Biochemist: A phenylalanine near the N-terminus stands out in this site on our target, the ferredoxin subunit of bifunctional 3-phenylpropionate/cinnamic acid dioxygenase. The binder is a nanobody, and both chains are numbered sequentially.

The target sequence is MIFVGELSDIPVGESVRVQGRVAIAVFNVDGDLYAIDDTCTHQDASLSDGWLEGCAVECPLHAACFDLRTGQPSGPPAKTPVRTHQVVVDEDGAVYVNETDSAEATDTTESAQAGFEAAV

The starting binder is EVQLVESGGGQVETGGSLRLSCQASGSTFSIKGMAWFRQRPGKEREFVATINLSDGSITYGSSVKGRFTISRDNAKSTVYLQMNSLKPEDTAVYYCYALERHGQSWGQGTQVTVSS

Modelled complex:
């Protein structure tokens, strides 16, 4: 797991970027934390620098939008989803990201992400 | 970019106390939170304590609650770890960690050794 910090380190409406195997963006939406790959699938832009609108983030370079819950793009210019990652907040309030897999093409734990893979 | 330097490590007897310091330098106004981790011999790095630098919210690992206290100097981006009632199992390299909006930083660590 990747340590992020304490829950209040990510105020509502804000995000941070942490480094796993790839960069991961963590967003706080109304007290709920969401983690996705930080690199926009349309172009190499940082989604943690993007505009947060509800449970969606808009890429700062090309107005591509992604649903934070599913990683699905909302339409052009993005066509490929970003991966989502599990956020764990322990009972003491420490925040971790469980980075989705080392086997990117064959993630068999994808039941929660099934719509993600199937929609590609 | 932030650089972290730990100090205050050393050797102490069981039941003793030690105070660690972590000095942040560079773009320190961008730091959201700071934390202490430790790596015991043959173990993976484990969480010890964290503090939010904006509101002062604090979280401790269960193995150190009641014995360790994290604090900060508001005038400087410096955090402390006061370690009381030390046990041999607290022997580890203690690492400072800082979270910024766009990255993470780790110190090089300071050795703490608790003798029987």
């Amino acid at each position: 797991m990747i340590f992020v910090g304490e829950l209040s380190d990510i105020p509502v409406g804000e995000s941070v970027r942490v480094q796993g195997r790839v960069a991961i963006a963590v967003f706080n939406v109304d007290g709920d934390l969401y983690a996705i790959d930080d690199t926009c699938t349309h172009q190499d832009a940082s989604l943690s620098d993007g505009w947060l609108e509800g449970c969606a983030v808009e890429c700062p370079l090309h107005a591509a939008c992604f649903d934070l819950r599913t990683g699905q793009p909302s339409g052009p210019p993005a066509k490929t989803p970003v991966r989502t990652h599990q956020v764990v907040v322990d009972e003491d309030g420490a925040v971790y990201v469980n980075e989705t897999d080392s086997a990117e093409a064959t993630d068999t734990t994808e039941s929660a992400q099934a719509g993600f893979e199937a929609a590609v | 970019e932030v650089q972290l330097v730990e100090s205050g490590g050393g050797q102490v007897e069981t039941g003793g106390s030690l105070r660690l310091s972590c000095q942040a330098s560079g773009s320190t106004f961008s730091i959201k939170g700071m934390a202490w981790f430790r790596q015991r011999p043959g173990k993976e790095r484990e969480f010890v304590a964290t503090i939010n630098l904006s509101d002062g919210s604090i979280t401790y690992g269960s193995s150190v609650k009641g014995r360790f206290t994290i604090s900060r100097d508001n005038a400087k981006s410096t955090v402390y770890l006061q370690m009381n009632s030390l046990k041999p199992e607290d022997t580890a390299v203690y690492y400072c960690y800082a979270l910024e909006r766009h990255g993470q930083s780790w110190g090089q660590g300071t050795q703490v050794t608790v003798s029987s």

How do they meet?

Structural biologist: Every structure and binding outcome here is computed from modeled complexes, not measured. That phenylalanine, target F3, lies on a strand against binder A35, F37, F47 and Y97. Target V4, V16 and V18 add nonpolar surface, while E6, D9, E14, D49 and D92 make the surroundings acidic. Each variant is compared with the baseline, the best design so far.

Biochemist: Is Q104N in the binder harmful or helpful to the complex?

Structural biologist: Helpful, by prediction. In CDR3, Q104 packs against target V18 and hydrogen-bonds to the backbone of F3 and Q19. Asparagine keeps the V18 and Q19 contacts but gives up the bond to F3. The shorter amide may fit more comfortably, though the contacts alone don't explain the gain. Q104N enters the baseline.

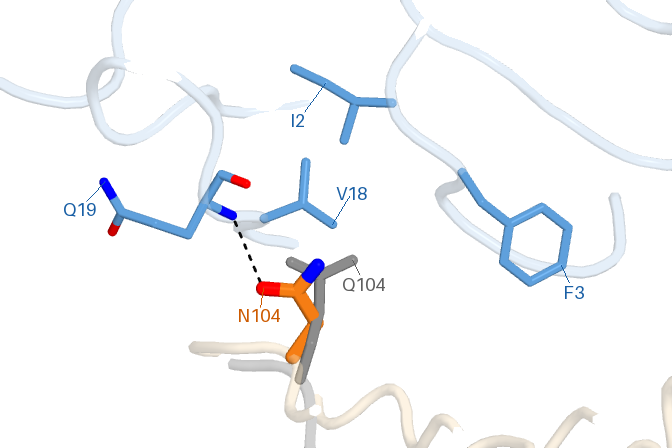
Q104N beside target F3, V18 and Q19, with the old side chain gray, the new one orange and target residues blue. In every panel, a dashed line is a polar contact in that particular model; some don't hold up in repeat predictions, and the text doesn't count them.

Biochemist: Explain what G33Y/L99W does to binding.

Structural biologist: It severely impairs predicted binding. Binder G33, in CDR1, only grazes target D9, while L99, in CDR3, rests against V4, D9 and V16. With both aromatics in place, the model finds no reliable pose. Crowding is plausible, but either substitution could be responsible. The baseline stays.

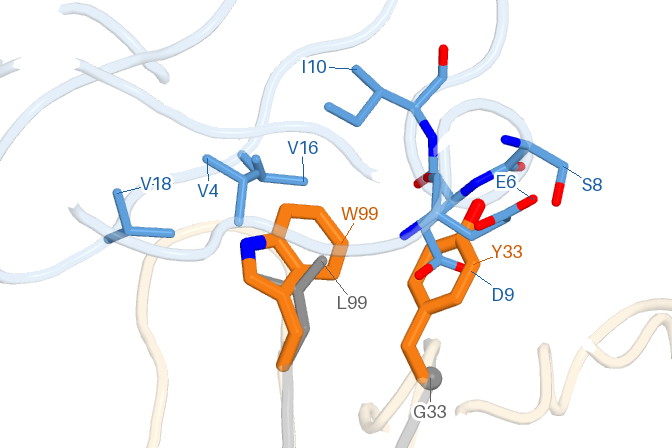
G33Y/L99W superposed on the baseline pose, near target V4, D9 and V16.

Biochemist: Is binding preserved, improved or reduced following T50V?

Structural biologist: Greatly reduced in the prediction, with no dependable placement of the binder. T50, in CDR2, packs against target E6. Valine has nearly the same shape but replaces the hydroxyl with a methyl, so I infer that a small polar group suits this spot beside a carboxylate. We keep threonine.

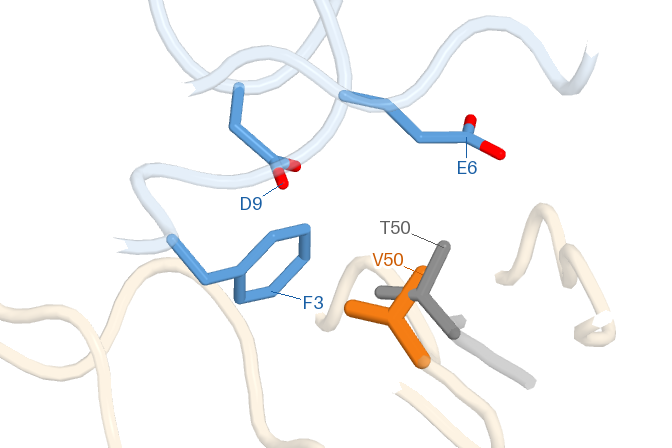
T50V with target F3, E6 and D9.

Biochemist: Characterise the outcome of G33R/T59S.

Structural biologist: Strongly impaired binding is predicted, and the pose becomes uncertain. Arginine could complement target D9 but needs far more room than glycine. Serine removes a methyl from binder T59, a CDR2 residue lying against target D92. The two effects can't be separated, and neither substitution is retained.

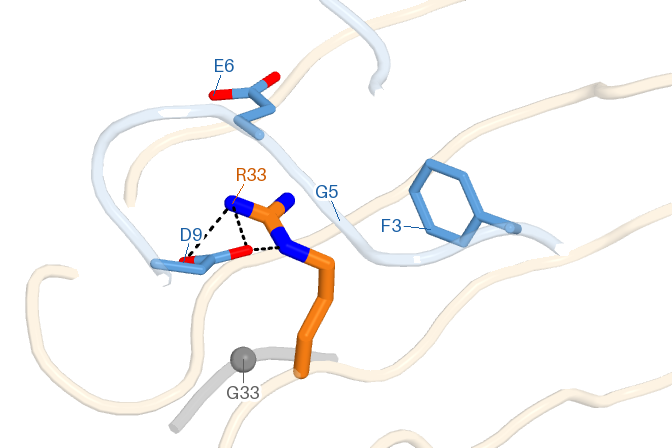
G33R near target G5, E6 and D9.

Biochemist: If L99I went into the binder, would the complex be more or less stable?

Structural biologist: Much less stable, as modeled. Leucine's packing against target V4, D9 and V16 gives way to no convincing arrangement. Isoleucine is just as large and hydrophobic but branches closer to the backbone, which suggests that shape matters here. Leucine stays.

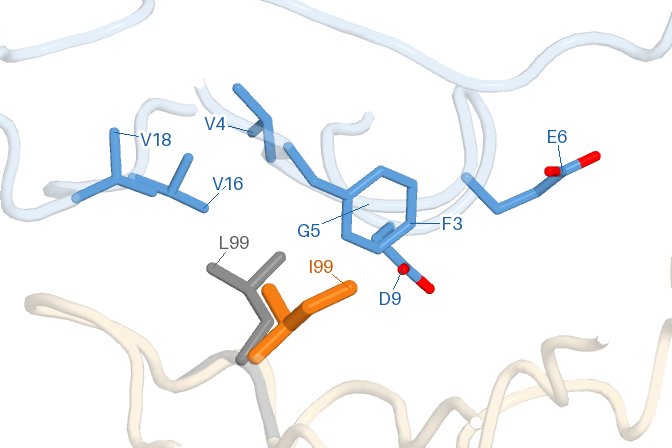
L99I overlaid on the baseline pose, among target V4, D9, V16 and V18.

Biochemist: What's the likely effect of G33K?

Structural biologist: Likely a large loss in binding, with no trustworthy pose. Lysine might look like a partner for target D9, which glycine only brushes. Presumably there is too little room for it, or CDR1 needs a backbone conformation that glycine permits. It is dropped.

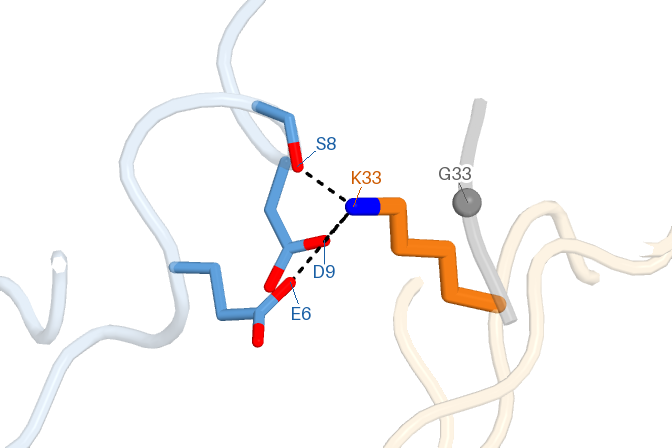
G33K beside target E6, S8 and D9.

Biochemist: Would L99K harm or help the complex?

Structural biologist: Harm it badly, according to the model, which can't place the binder with confidence. Although target D9 is close, leucine also covers V4 and V16. Lysine would bring a charge against those valines and, like isoleucine, lacks leucine's shape. The baseline is unchanged.

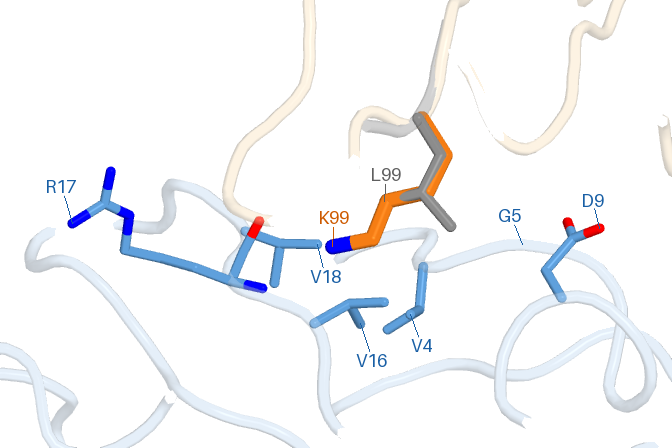
L99K superposed on the baseline pose, near target V4, D9 and V16.

Biochemist: What does G33A/N104D do to binding?

Structural biologist: It sharply impairs computed binding and leaves the pose unresolved. Alanine adds just a methyl near target D9. Aspartate puts a charge against V18 and can't donate a side-chain hydrogen bond, as asparagine may do to the Q19 backbone. Either could be costly, so the pair is discarded without convicting alanine.

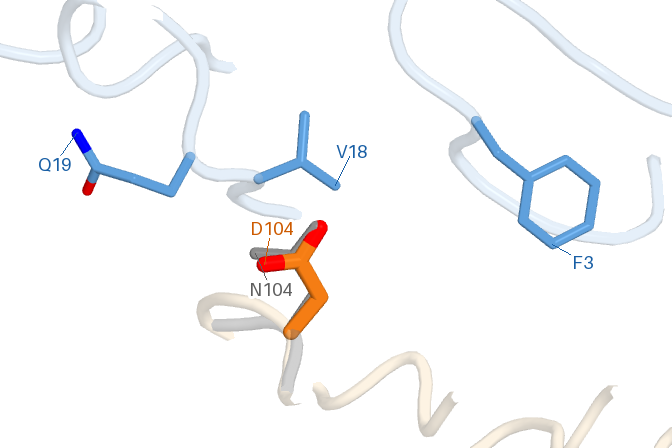
N104D overlaid on the baseline pose, with target F3, V18 and Q19.

Biochemist: Does K32I/R101K preserve, improve or reduce binding?

Structural biologist: It improves predicted binding. In CDR1, K32 packs against target D9 and V16 and forms a salt bridge with E14, whereas isoleucine keeps only the D9 contact. In CDR3, K101 retains arginine's backbone-to-backbone hydrogen bond with target R17 and adds bonds to the S15 side chain and the backbone of S15 and S48. Binder F37 also picks up target Y96.

The new bonds may outweigh the lost salt bridge, but neither substitution is tested alone. Both join the baseline.

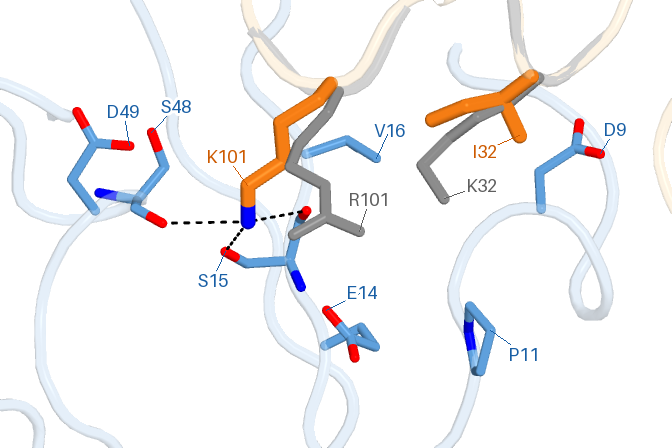
K32I/R101K with target D9, E14, S15, V16 and S48.

Biochemist: How would you characterise N104T?

Structural biologist: As heavily impaired binding in the model, with no credible pose. Asparagine lies against target V18 and bonds to the Q19 backbone, as glutamine does. Threonine's shorter, branched side chain may not manage both, which points to a preference for an amide. N104 stays.

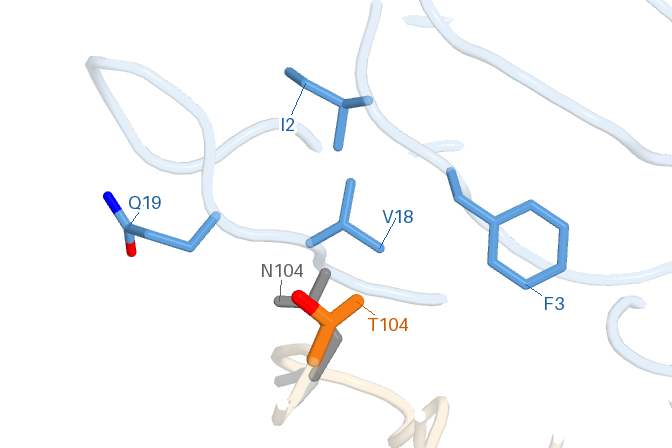
N104T superposed on the baseline pose, beside target F3, V18 and Q19.

Biochemist: With I32S/T50R, would the complex be more or less stable?

Structural biologist: Far less stable, by prediction, and no pose is well supported. Serine shrinks the side chain that packs against target D9. Arginine offers a charge to E6, but is much bulkier than the threonine there. That fits a need for a small polar residue at binder position 50, although I32S may contribute. Neither is kept.

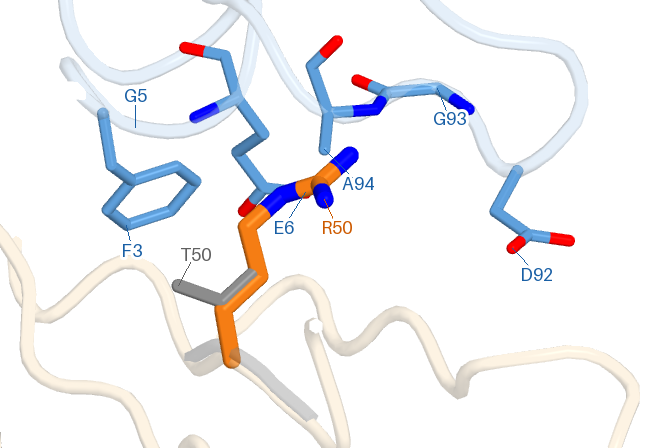
T50R overlaid on the baseline pose, near target F3, E6 and D92.

Biochemist: What effect is I58T/E100M likely to have?

Structural biologist: Likely no real change in binding. Before and after, binder position 58 in CDR2 only skims target E6, and position 100 in CDR3 hardly reaches V16 and R17. Binder S57 gains hydrogen bonds to target E6 and S8, without any net predicted benefit. The baseline stands.

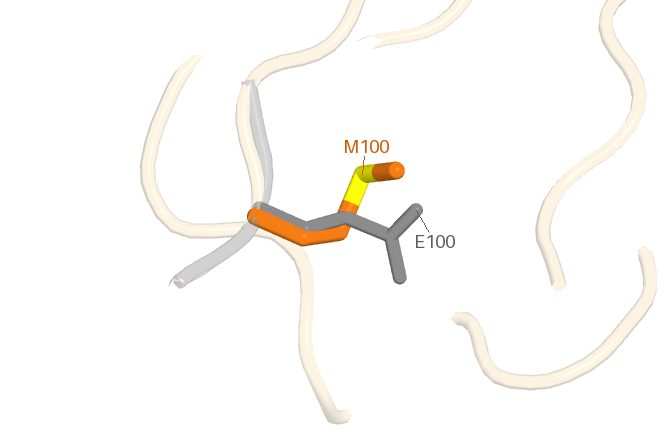
E100M, with no target residue close enough to be drawn.

Biochemist: Is D55T/I58T harmful or helpful?

Structural biologist: Helpful, the model says. Both CDR2 positions remain peripheral, 55 by target S8 and 58 by E6. Elsewhere, binder S57 gains a hydrogen bond to E6 and T59 gains packing against G93, while F37 loses its contact with Y96.

Removing a negative charge near an acidic surface may help. I58T and the S57–E6 bond also appear in the neutral variant, which hints at D55T, but E100M muddies that comparison. Both substitutions are carried forward.

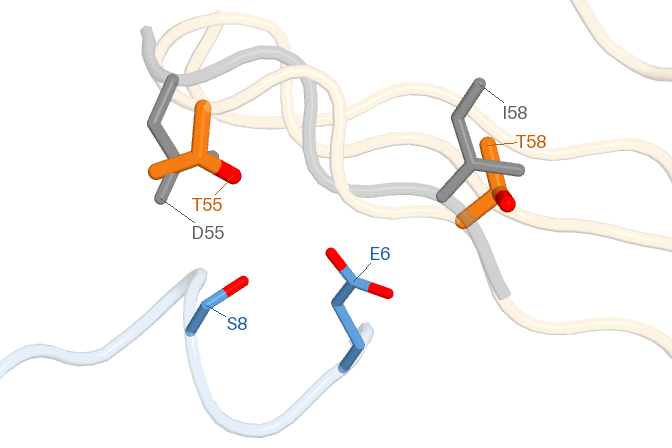
D55T/I58T near target E6 and S8.

Biochemist: Explain what G33Y does by itself.

Structural biologist: It greatly impairs predicted binding, leaving no reliable pose. A ring replaces a glycine that scarcely meets target D9, and probably crowds the interface or distorts CDR1. So tyrosine is costly even without L99W, and it is rejected.

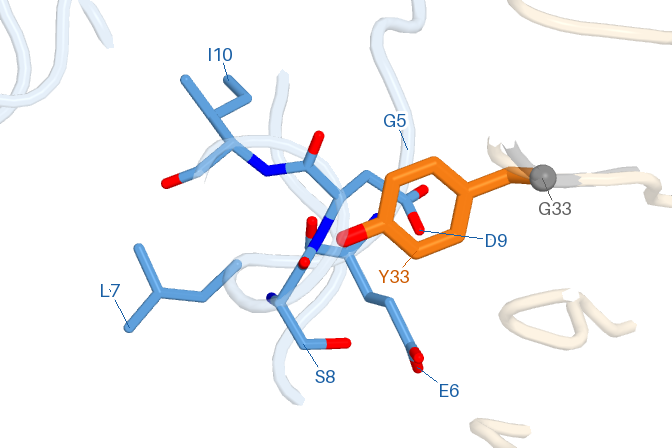
G33Y superposed on the baseline pose, near target E6, S8 and D9.

Biochemist: On this baseline, is binding preserved, improved or reduced by G33K?

Structural biologist: Again greatly reduced in the model, with the binder's position uncertain. The substitutions gathered since, including neighboring K32I, don't make lysine acceptable near target D9. Glycine's light contact seems to conceal a strict requirement, so it stays.

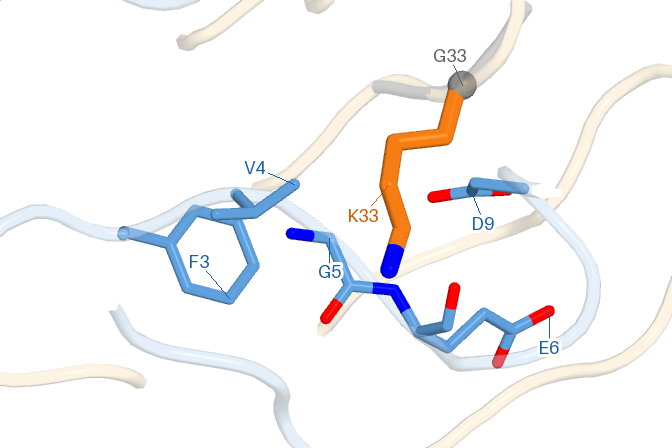
G33K overlaid on the baseline pose, with target G5, E6 and D9.

Biochemist: Characterise the outcome of Y97R.

Structural biologist: Severely impaired binding is expected, as no convincing pose emerges. Y97, in CDR3, packs against target F3 and V4 and hydrogen-bonds to the backbone of both. Arginine can donate hydrogen bonds, but probably can't replace the ring against these nonpolar residues. Tyrosine is retained.

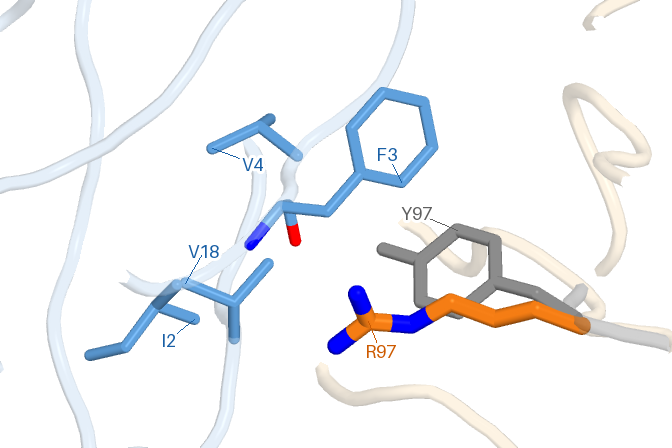
Y97R superposed on the baseline pose, beside target F3, V4 and V18.

Biochemist: Which design comes out best overall?

Structural biologist: The one carrying K32I/D55T/I58T/R101K/Q104N. Its predicted binding is far better than the starting binder's, though confidence in its interface is only moderate.

Its sequence is EVQLVESGGGQVETGGSLRLSCQASGSTFSIIGMAWFRQRPGKEREFVATINLSTGSTTYGSSVKGRFTISRDNAKSTVYLQMNSLKPEDTAVYYCYALEKHGNSWGQGTQVTVSS

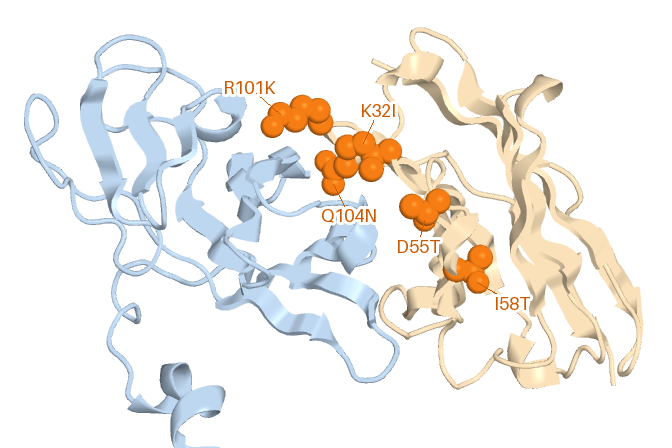
The final complex, with the target pale blue, the binder pale orange and side chains that differ from the start as orange spheres.

Biochemist: So what does this target want from a binder?

Structural biologist: The predictions favor a nonpolar cradle for target F3, made of binder A35, F37, F47 and Y97, with the tyrosine also bonding to the target backbone. They favor leucine at binder position 99 against target V4 and V16, glycine at 33, and threonine at 50 beside E6.

Around that core, the preferred model relies on hydrogen bonds. Binder N52, S57 and T59 engage target S8, D9 and E6. In CDR3, K101 reaches target S15 and S48, H102 reaches D49, and the backbone of 101 to 103 bonds to R17. Position 104 favors an amide, preferably asparagine, against V18 and Q19.

The room for change appears to lie at the rim, where I32 with K101 and T55 with T58 are favored as pairs. The predictions argue against adding positive charge at 33, 97 or 99 merely because the target is acidic, against bulk at 33, and against assuming that swaps as mild as T50V or L99I are safe.